The target was the N-terminal domain of a resolvase from Sulfitobacter.

Target sequence: MPAYLISYSTATEQTRADLDEFMDVLGAVPLGECLCGLEMNLGLDAFRDWLTSQLEECDALVVIELRPRFKQSSQNLSREAVAWLEEMLKPRAV

Starting nanobody, numbered sequentially along the chain: EVQLVESGGGLVQPGGSLRLSCAASGVPYDTLVQGWFRQAPGKGREFVATHTILRGRVRTNYADSVKGRFTISRDNAGNSVYLQMNSLRAEDTAVYYCLFIILVSSSDYRFGQYWGQGTQVTVSS

Predicted starting complex, target first:
């Protein structure tokens, strides 16, 4: 199942609050302020379009698909966040 | 335990209409997301329309390509979602999949993502 990093910046607080709650419903793991990790059985383009439909034109969005064996380094993340990153990036059998 | 059954696909001429249905069974708690995605031959799956149910409010979102032509709706129980497709075009030809995101553990506050098997929609002269 694809794993993503998602970050967004919105002009209004209401848009941010709505998107924060939406990401919670998808089961996102908070990794920082307006930064979360998520597994979604949906390709990058479809997921981006779905998220964009909930944003205004002036809002910013980045979605990065994670792959196994990508490296990461972190400081002061929650234990849940670190565990999530480790699980998503650990090597997989072919 | 959670099962989705899609129906309503078929062959239709350009300008025609179809209504898709997706029924969820075995839903243990609340449905939080329900909607439709599609996959045309040789392409990846794309977003079509969703309801997001947040604290008693329903937000509806559409892909730009279907706004004004497609209408998503739900029954009162929220265990079925529908897609009314009007003014169909050749580029709407795809397998249509329903998505439900459902609360499956209230103690852990955990959600499950559930996809239907797909129903074929073909728009052709």
């Amino acid at each position: 199942m694809p794993a993503y990093l998602i970050s967004y910046s919105t002009a209004t607080e209401q848009t941010r609050a709505d998107l924060d709650e939406f990401m919670d419903v998808l089961g996102a793991v908070p990794l920082g302020e307006c930064l979360c990790g998520l597994e979604m059985n949906l390709g990058l383009d479809a997921f981006r379009d779905w998220l964009t439909s909930q944003l205004e034109e002036c809002d910013a969005l980045v979605v990065i698909e994670l792959r196994p064996r990508f490296k990461q380094s972190s400081q002061n993340l929650s234990r849940e966040a670190v565990a999530w990153l480790e699980e998503m990036l650990k090597p997989r059998a072919v | 335990e959670v099962q989705l059954v899609e129906s309503g696909g078929g062959l239709v001429q350009p300008g025609g209409s179809l209504r898709l249905s997706c029924a969820a069974s075995g839903v243990p708690y609340d449905t939080l997301v329900q909607g439709w995605f599609r996959q045309a031959p040789g392409k990846g799956r794309e977003f079509v329309a969703t309801h997001t149910i947040l604290r008693g409010r329903v937000r509806t979102n559409y892909a730009d390509s279907v706004k004004g032509r497609f209408t998503i709706s739900r029954d009162n129980a929220g265990n079925s979602v529908y897609l009314q497709m009007n003014s169909l075009r050749a580029e709407d030809t795809a397998v249509y999949y329903c998505l439900f995101i459902i609360l499956v553990s209230s103690s852990d506050y955990r959600f499950g993502q559930y996809w239907g098997q797909g129903t074929q929609v073909t728009v052709s002269s």

All structures and binding effects here were computed, not measured in a laboratory.

## Step 1: Val33Leu + Arg55Glu

After Val33Leu + Arg55Glu, predicted binding deteriorated. In the binder's CDR1, Leu33 kept valine's contact with target Trp50 and also reached target Phe22, which binder Thr52 stopped touching. In CDR2, Glu55 gave up arginine's salt bridge to target Glu21. Putting an acid near an acid may have hurt, but we could not separate the two mutations. The starting sequence remained our working design.

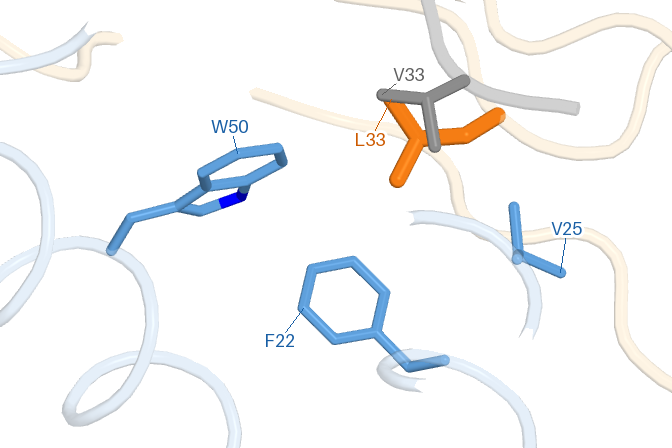
Here is Val33Leu, with the old side chain gray, the new one orange, and target Phe22, Val25 and Trp50 blue. Each close-up shows one of several predicted models, with close polar atoms joined by dashes; the text follows the consensus of the predictions, so the two can differ.

## Step 2: Phe111Tyr

For Phe111Tyr, the computed verdict was neutral. At this CDR3 position, either ring rested against target Val25, and the added hydroxyl found no steady partner. Elsewhere, binder Arg59 gained a hydrogen bond to the backbone of target Asp18. Phenylalanine stayed.

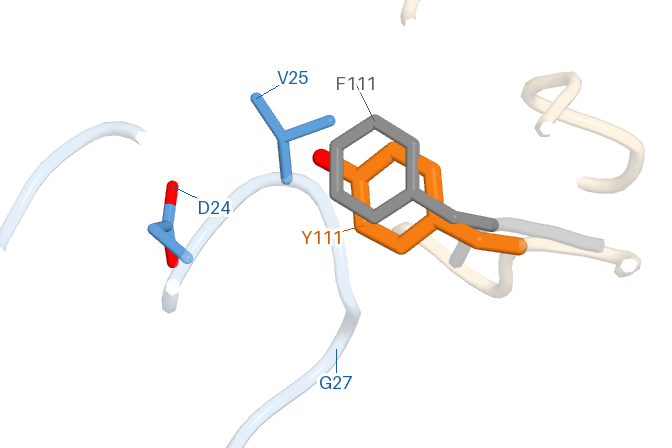
Phe111Tyr is shown beside target Asp24, Val25 and Gly27.

## Step 3: Tyr109Arg

According to the model, Tyr109Arg probably raised affinity. The CDR3 tyrosine had made no lasting contact, whereas arginine formed a salt bridge with target Asp24 and a hydrogen bond to its backbone. Binder Arg57 also picked up a salt bridge to target Glu21. A long, positive side chain seemed to suit this acidic helix, and the variant became the working design.

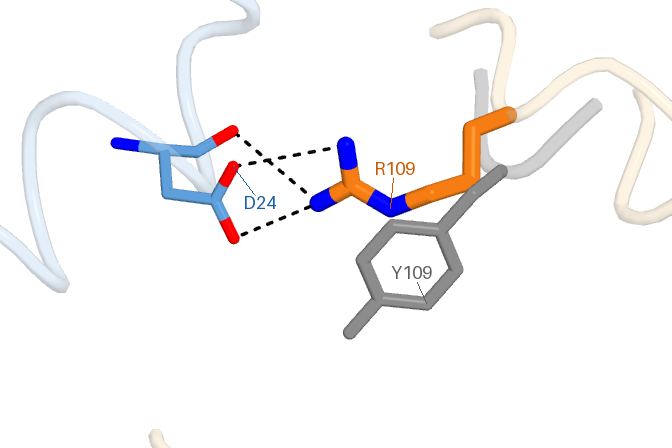
Here we see Tyr109Arg with target Asp24.

## Step 4: Thr50Asn + Arg57Lys

The binder with Thr50Asn + Arg57Lys was predicted to match the working design. In CDR2, asparagine did what threonine had done, lying against target Trp50 and hydrogen bonding to it. Lys57 kept the positive charge but lost the salt bridge to target Glu21, which suggested that this bridge was dispensable. Neither mutation was carried forward.

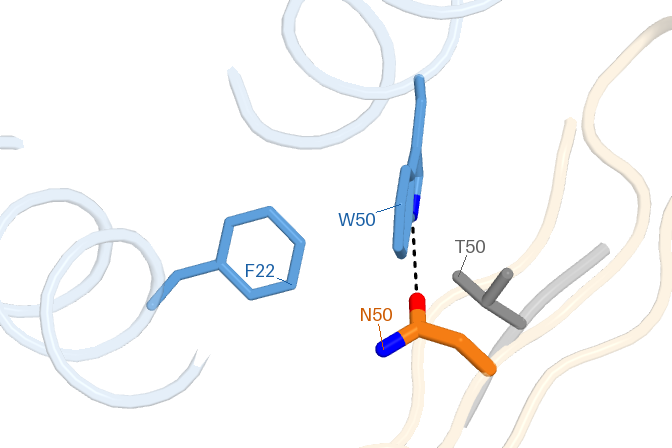
Thr50Asn appears with target Phe22 and Trp50.

## Step 5: Arg57His + Arg59Trp

The Arg57His + Arg59Trp variant showed poorer predicted binding and was dropped. Arg59, in CDR2, had held target Asp18 through packing, a salt bridge and a backbone hydrogen bond; tryptophan kept only the packing. His57 let go of target Glu21. Removing both positive charges beside an acidic helix was a plausible cause.

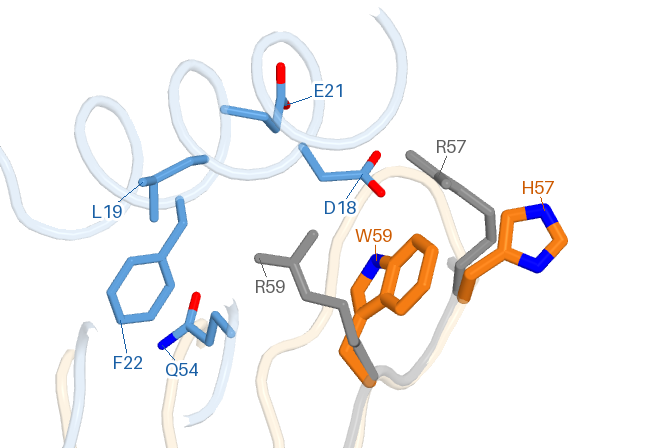
Arg57His and Arg59Trp are drawn near target Asp18, Glu21 and Phe22.

## Step 6: Arg59Ser + Phe111Tyr

After Arg59Ser + Phe111Tyr, modelled binding weakened, so the working design stood. The short serine lost all of arginine's contacts with target Asp18. Tyr111 still touched target Val25, but no longer Gly27. Since Phe111Tyr alone had been neutral earlier, suspicion fell mainly on the serine, although the background had changed in between.

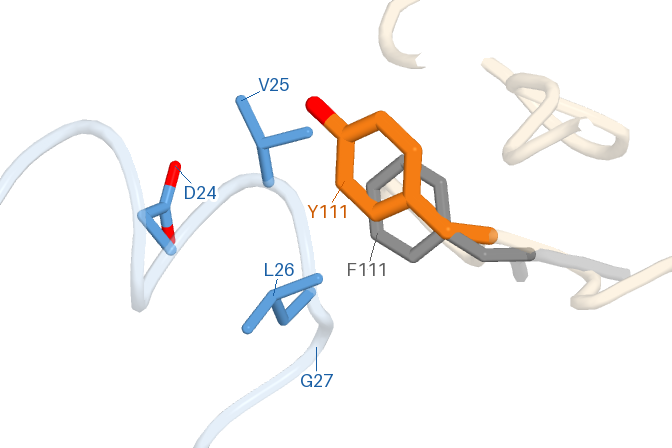
This view shows Phe111Tyr against target residues Asp24 to Gly27.

## Step 7: Leu32Tyr + Arg59Tyr

For Leu32Tyr + Arg59Tyr, the predicted verdict was neutral. In CDR1, Tyr32 took over leucine's contact with target Val25. Tyr59 lost the salt bridge but still leaned on target Asp18 and hydrogen bonded to it, while binder Leu54 gained contacts with target Asp18 and Phe22. Those interactions may have offset the missing charge. The pair was not kept.

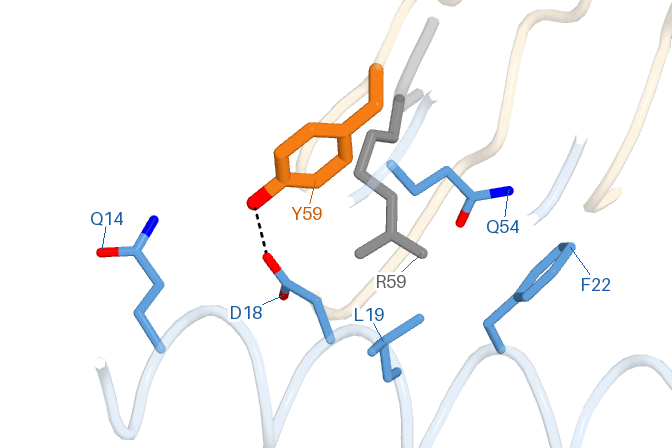
Arg59Tyr is shown among target residues including Asp18, Phe22 and Gln54.

## Step 8: Arg55Asn

In the model, Arg55Asn probably left affinity unchanged. The shorter, neutral asparagine lost the salt bridge to target Glu21 and found nothing in its place. So losing that bridge was unlikely, by itself, to explain step 1, which left the charge reversal or the larger residue at binder position 33 as candidates. Arg55 stayed.

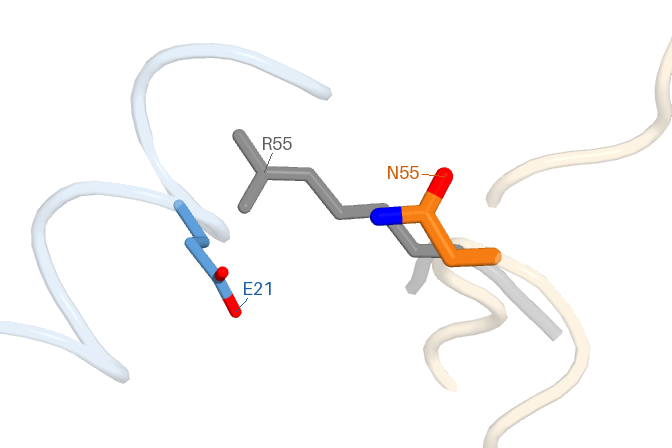
Here is Arg55Asn beside target Glu21.

## Step 9: Leu103Arg

The binder with Leu103Arg came out level with the working design in the prediction. Neither side chain at this CDR3 position engaged the target steadily. Extra positive charge apparently offered little without a partner, and leucine was retained.

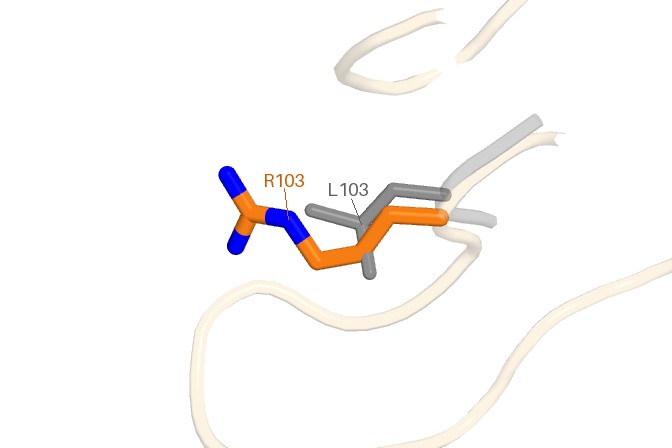
Leu103Arg is shown with no target residue near enough to draw.

## Step 10: Arg57Gly + Phe111Arg

The Arg57Gly + Phe111Arg variant showed better predicted binding and became the working design. Phe111 had rested on target Val25 and Gly27. Arginine kept the Gly27 contact and hydrogen bonded to the backbone of target Asp24 and Val25, near the end of a helix, where carbonyl oxygens are often free to accept such bonds.

Gly57 gave up its predecessor's salt bridge to target Glu21, but binder Arg59 acquired one, while binder Leu32 eased away from target Val25. The new backbone bonds were an attractive explanation, though this step could not divide the credit.

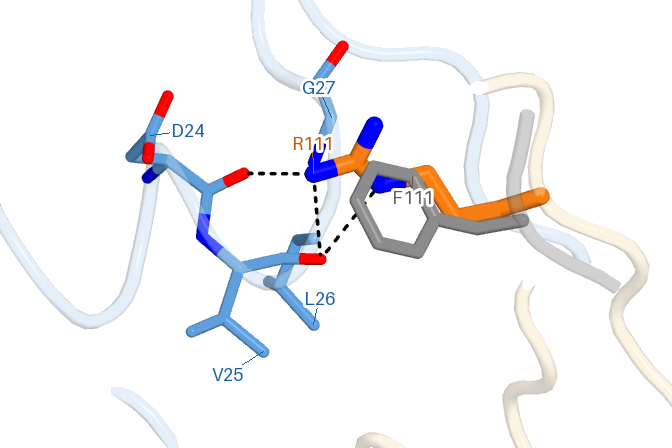
Here we see Phe111Arg with target Asp24, Val25, Leu26 and Gly27.

## Step 11: Arg59Tyr + Arg111His

After Arg59Tyr + Arg111His, computed binding deteriorated. Tyr59 only grazed target Asp18, and the salt bridges to Asp18 and Glu21 were gone. The shorter His111 kept the hydrogen bond to the backbone of target Val25 but lost the one to Asp24. Either loss of polar contacts could have mattered, and both arginines stayed.

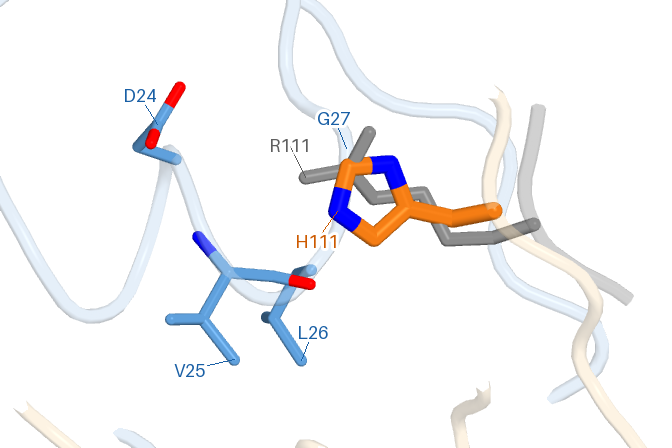
Arg111His appears alongside target residues Asp24 to Gly27.

## Step 12: Thr50Trp + Leu54His

For Thr50Trp + Leu54His, the predicted verdict was strongly unfavorable. The binder's new tryptophan touched target Phe22, Trp50 and Gln54, but threonine's hydrogen bond to target Trp50 vanished, and binder Thr52 lost its hold on target Phe22 and Val25. His54, also in CDR2, replaced packing on target Glu21 with a hydrogen bond and reached Val25. The bulky indole may have crowded its neighbors, though histidine could have contributed. Both were discarded.

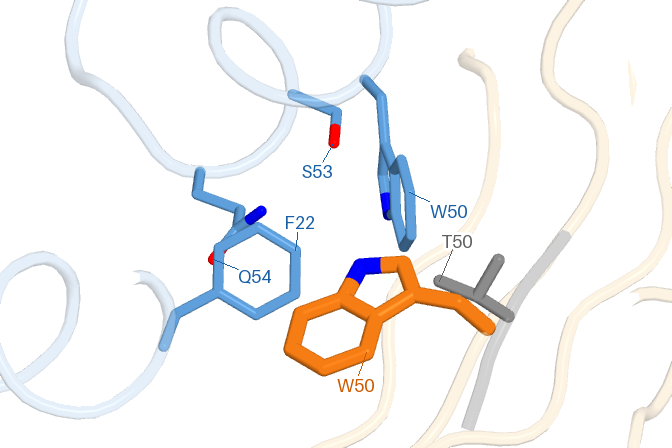
The binder's Thr50Trp is drawn with target Phe22, Trp50, Ser53 and Gln54.

## Step 13: Leu54Arg + Arg111Thr

According to the model, Leu54Arg + Arg111Thr probably lowered affinity a great deal. Arg54 traded leucine's contact with target Glu21 for packing and a salt bridge at Asp18. Thr111 touched target Val25 but made neither of arginine's backbone hydrogen bonds. The whole binder also shifted, and its Arg59 lost the bond to the backbone of target Asp18, so blame was hard to localize. The working design stood.

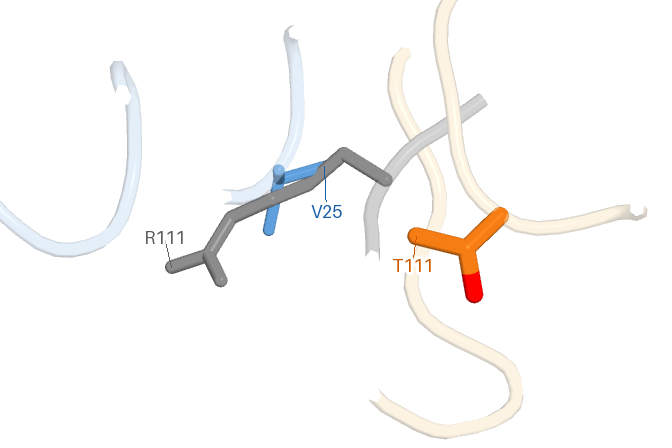
Arg111Thr is shown near target Val25, with the old binder superimposed on the new pose.

## Step 14: Thr52Val + Leu54Tyr

The binder with Thr52Val + Leu54Tyr was predicted to equal the working design. Valine, close to threonine in shape, kept the contacts with target Phe22 and Val25, suggesting that this CDR2 position did not need a hydroxyl. Tyr54 lay against target Glu21 just as leucine had. Neither was adopted.

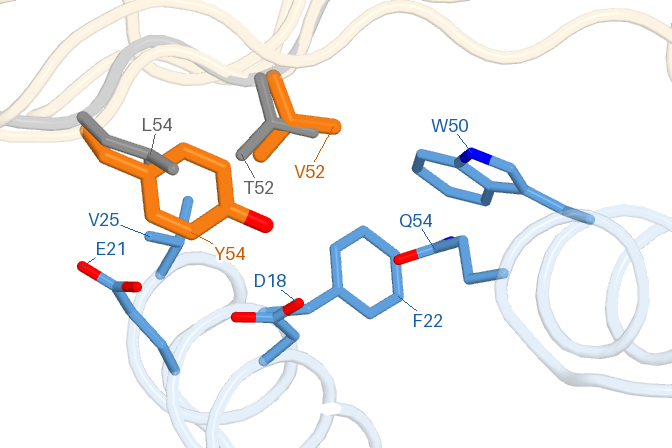
Thr52Val and Leu54Tyr appear with target residues including Glu21, Phe22 and Val25.

## Step 15: Arg59Lys

The Arg59Lys variant showed essentially unchanged binding in the model. Yet lysine merely brushed target Asp18 and Gln54, without arginine's salt bridges or hydrogen bond. The retained charge may have helped, as may a new backbone hydrogen bond from binder Arg55 to target Glu21, but the contacts did not fully explain the tolerance. Arg59 stayed.

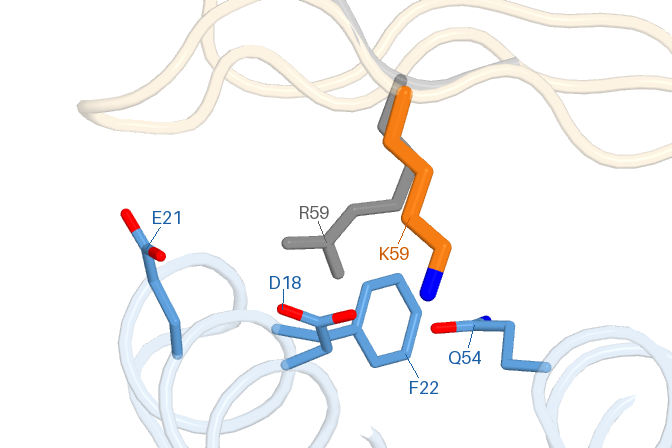
Here is Arg59Lys with target Asp18, Glu21, Phe22 and Gln54.

## Step 16: Leu54Ala

After Leu54Ala, predicted binding remained comparable. Even alanine's methyl group maintained the contact with target Glu21, so the rest of leucine appeared to add little. The working design kept leucine.

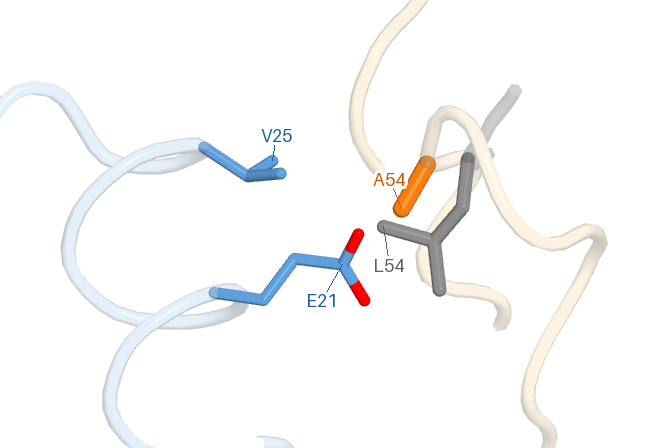
Leu54Ala is shown next to target Glu21 and Val25.

## Step 17: Thr50Ile

For Thr50Ile, the computed verdict was neutral, and threonine stayed. Isoleucine still sat against target Trp50 but could not hydrogen bond to it, and binder Asn61 lost touch with target Gln54. The hydrogen bond therefore looked replaceable, which made its loss a less likely explanation for step 12 than crowding.

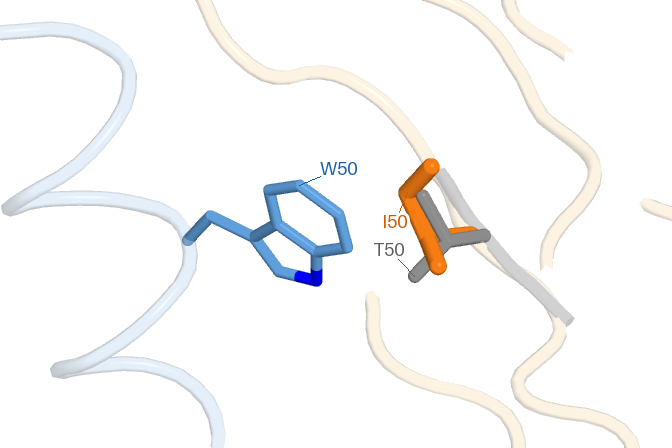
This view shows the binder's Thr50Ile against the target's Trp50.

## Step 18: Arg111Tyr

In the model, Arg111Tyr probably reduced affinity. Tyrosine preserved the contact with target Gly27 but lost the hydrogen bonds to the backbone of Asp24 and Val25. Because this mutation came alone, it supported the idea that Arg111 had contributed to the gain in step 10. Arginine was retained.

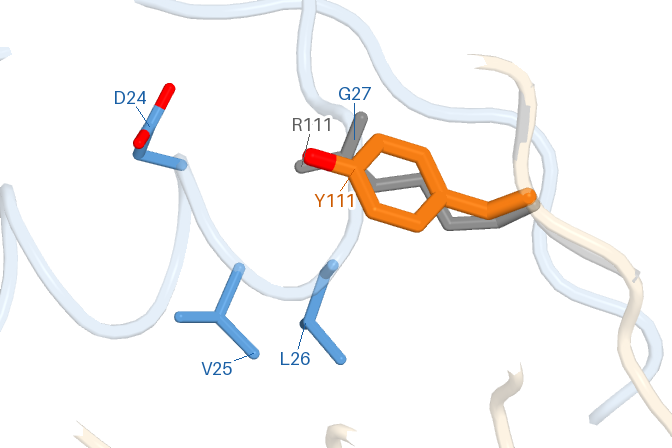
Arg111Tyr is drawn beside target Asp24, Val25, Leu26 and Gly27.

## Step 19: Leu32Ala + Arg111Val

The binder with Leu32Ala + Arg111Val matched the working design in predicted binding. Val111 lost the backbone hydrogen bonds and only skimmed target Val25, Leu26 and Gly27. However, Ala32 settled against target Val25, which leucine had scarcely reached, and binder Arg55 took over the salt bridge to target Glu21 from Arg59. These rearrangements may have compensated, so Arg111 did not look essential in every setting. The pair was not kept.

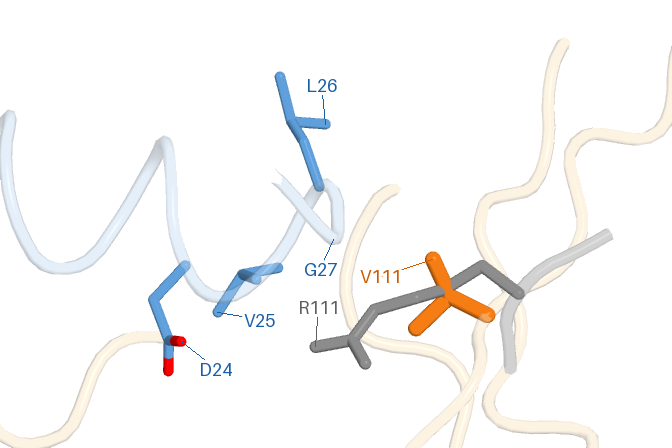
Here we see Arg111Val with target residues Asp24 to Gly27.

## The design and its target

The best design was the one from step 10, carrying Arg57Gly + Tyr109Arg + Phe111Arg, and its predicted binding was far better than that of the start.

Final sequence: EVQLVESGGGLVQPGGSLRLSCAASGVPYDTLVQGWFRQAPGKGREFVATHTILRGGVRTNYADSVKGRFTISRDNAGNSVYLQMNSLRAEDTAVYYCLFIILVSSSDRRRGQYWGQGTQVTVSS

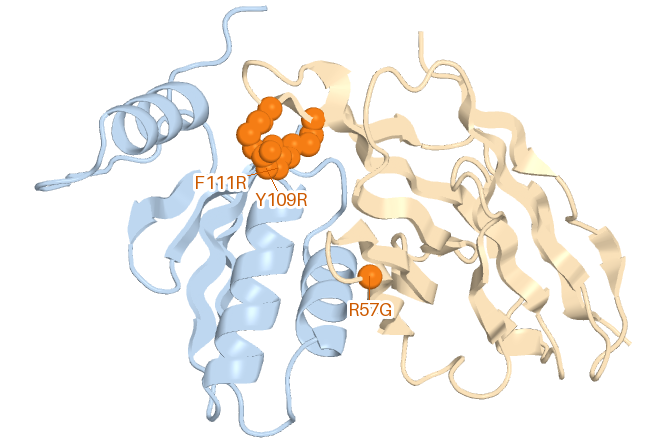
The whole complex is shown with the target pale blue, the binder pale orange, and side chains that differ from the start as orange spheres.

So what did this target want? In the confidently predicted final interface, binder Val33, Phe37, Phe47, Thr50 and Leu99 gathered around target Trp50. Binder Gln113 and Trp115 bonded to the target backbone around Glu39 and Asn41, and binder Asn61 to that of Ser53. Most of these were never varied, so their importance was inferred from the structure. At binder positions 50 and 52, the predictions accepted modestly sized side chains, polar or not.

Along the target's acidic helix, the predictions favored well-placed positive side chains that donate hydrogen bonds. Arginine at binder position 111 reached the backbone of target Asp24 and Val25, and did better than tyrosine. Arginine at 109 helped when introduced, although its contact with target Asp24 was no longer a steady feature of the final model. Binder position 59 accepted arginine or lysine, and tyrosine in only one of two pairings. Position 54 tolerated both small and large side chains, and the salt bridges from 55 and 57 appeared expendable.

The predictions disfavored the combinations that put tryptophan at binder position 50, an acid at 55, serine or tryptophan at 59, or arginine at 54 with threonine at 111, though none of those mutations was tested alone. Overall, they favored uncrowded packing around target Trp50, with positive charge placed where it could reach the helix from Asp18 to Val25.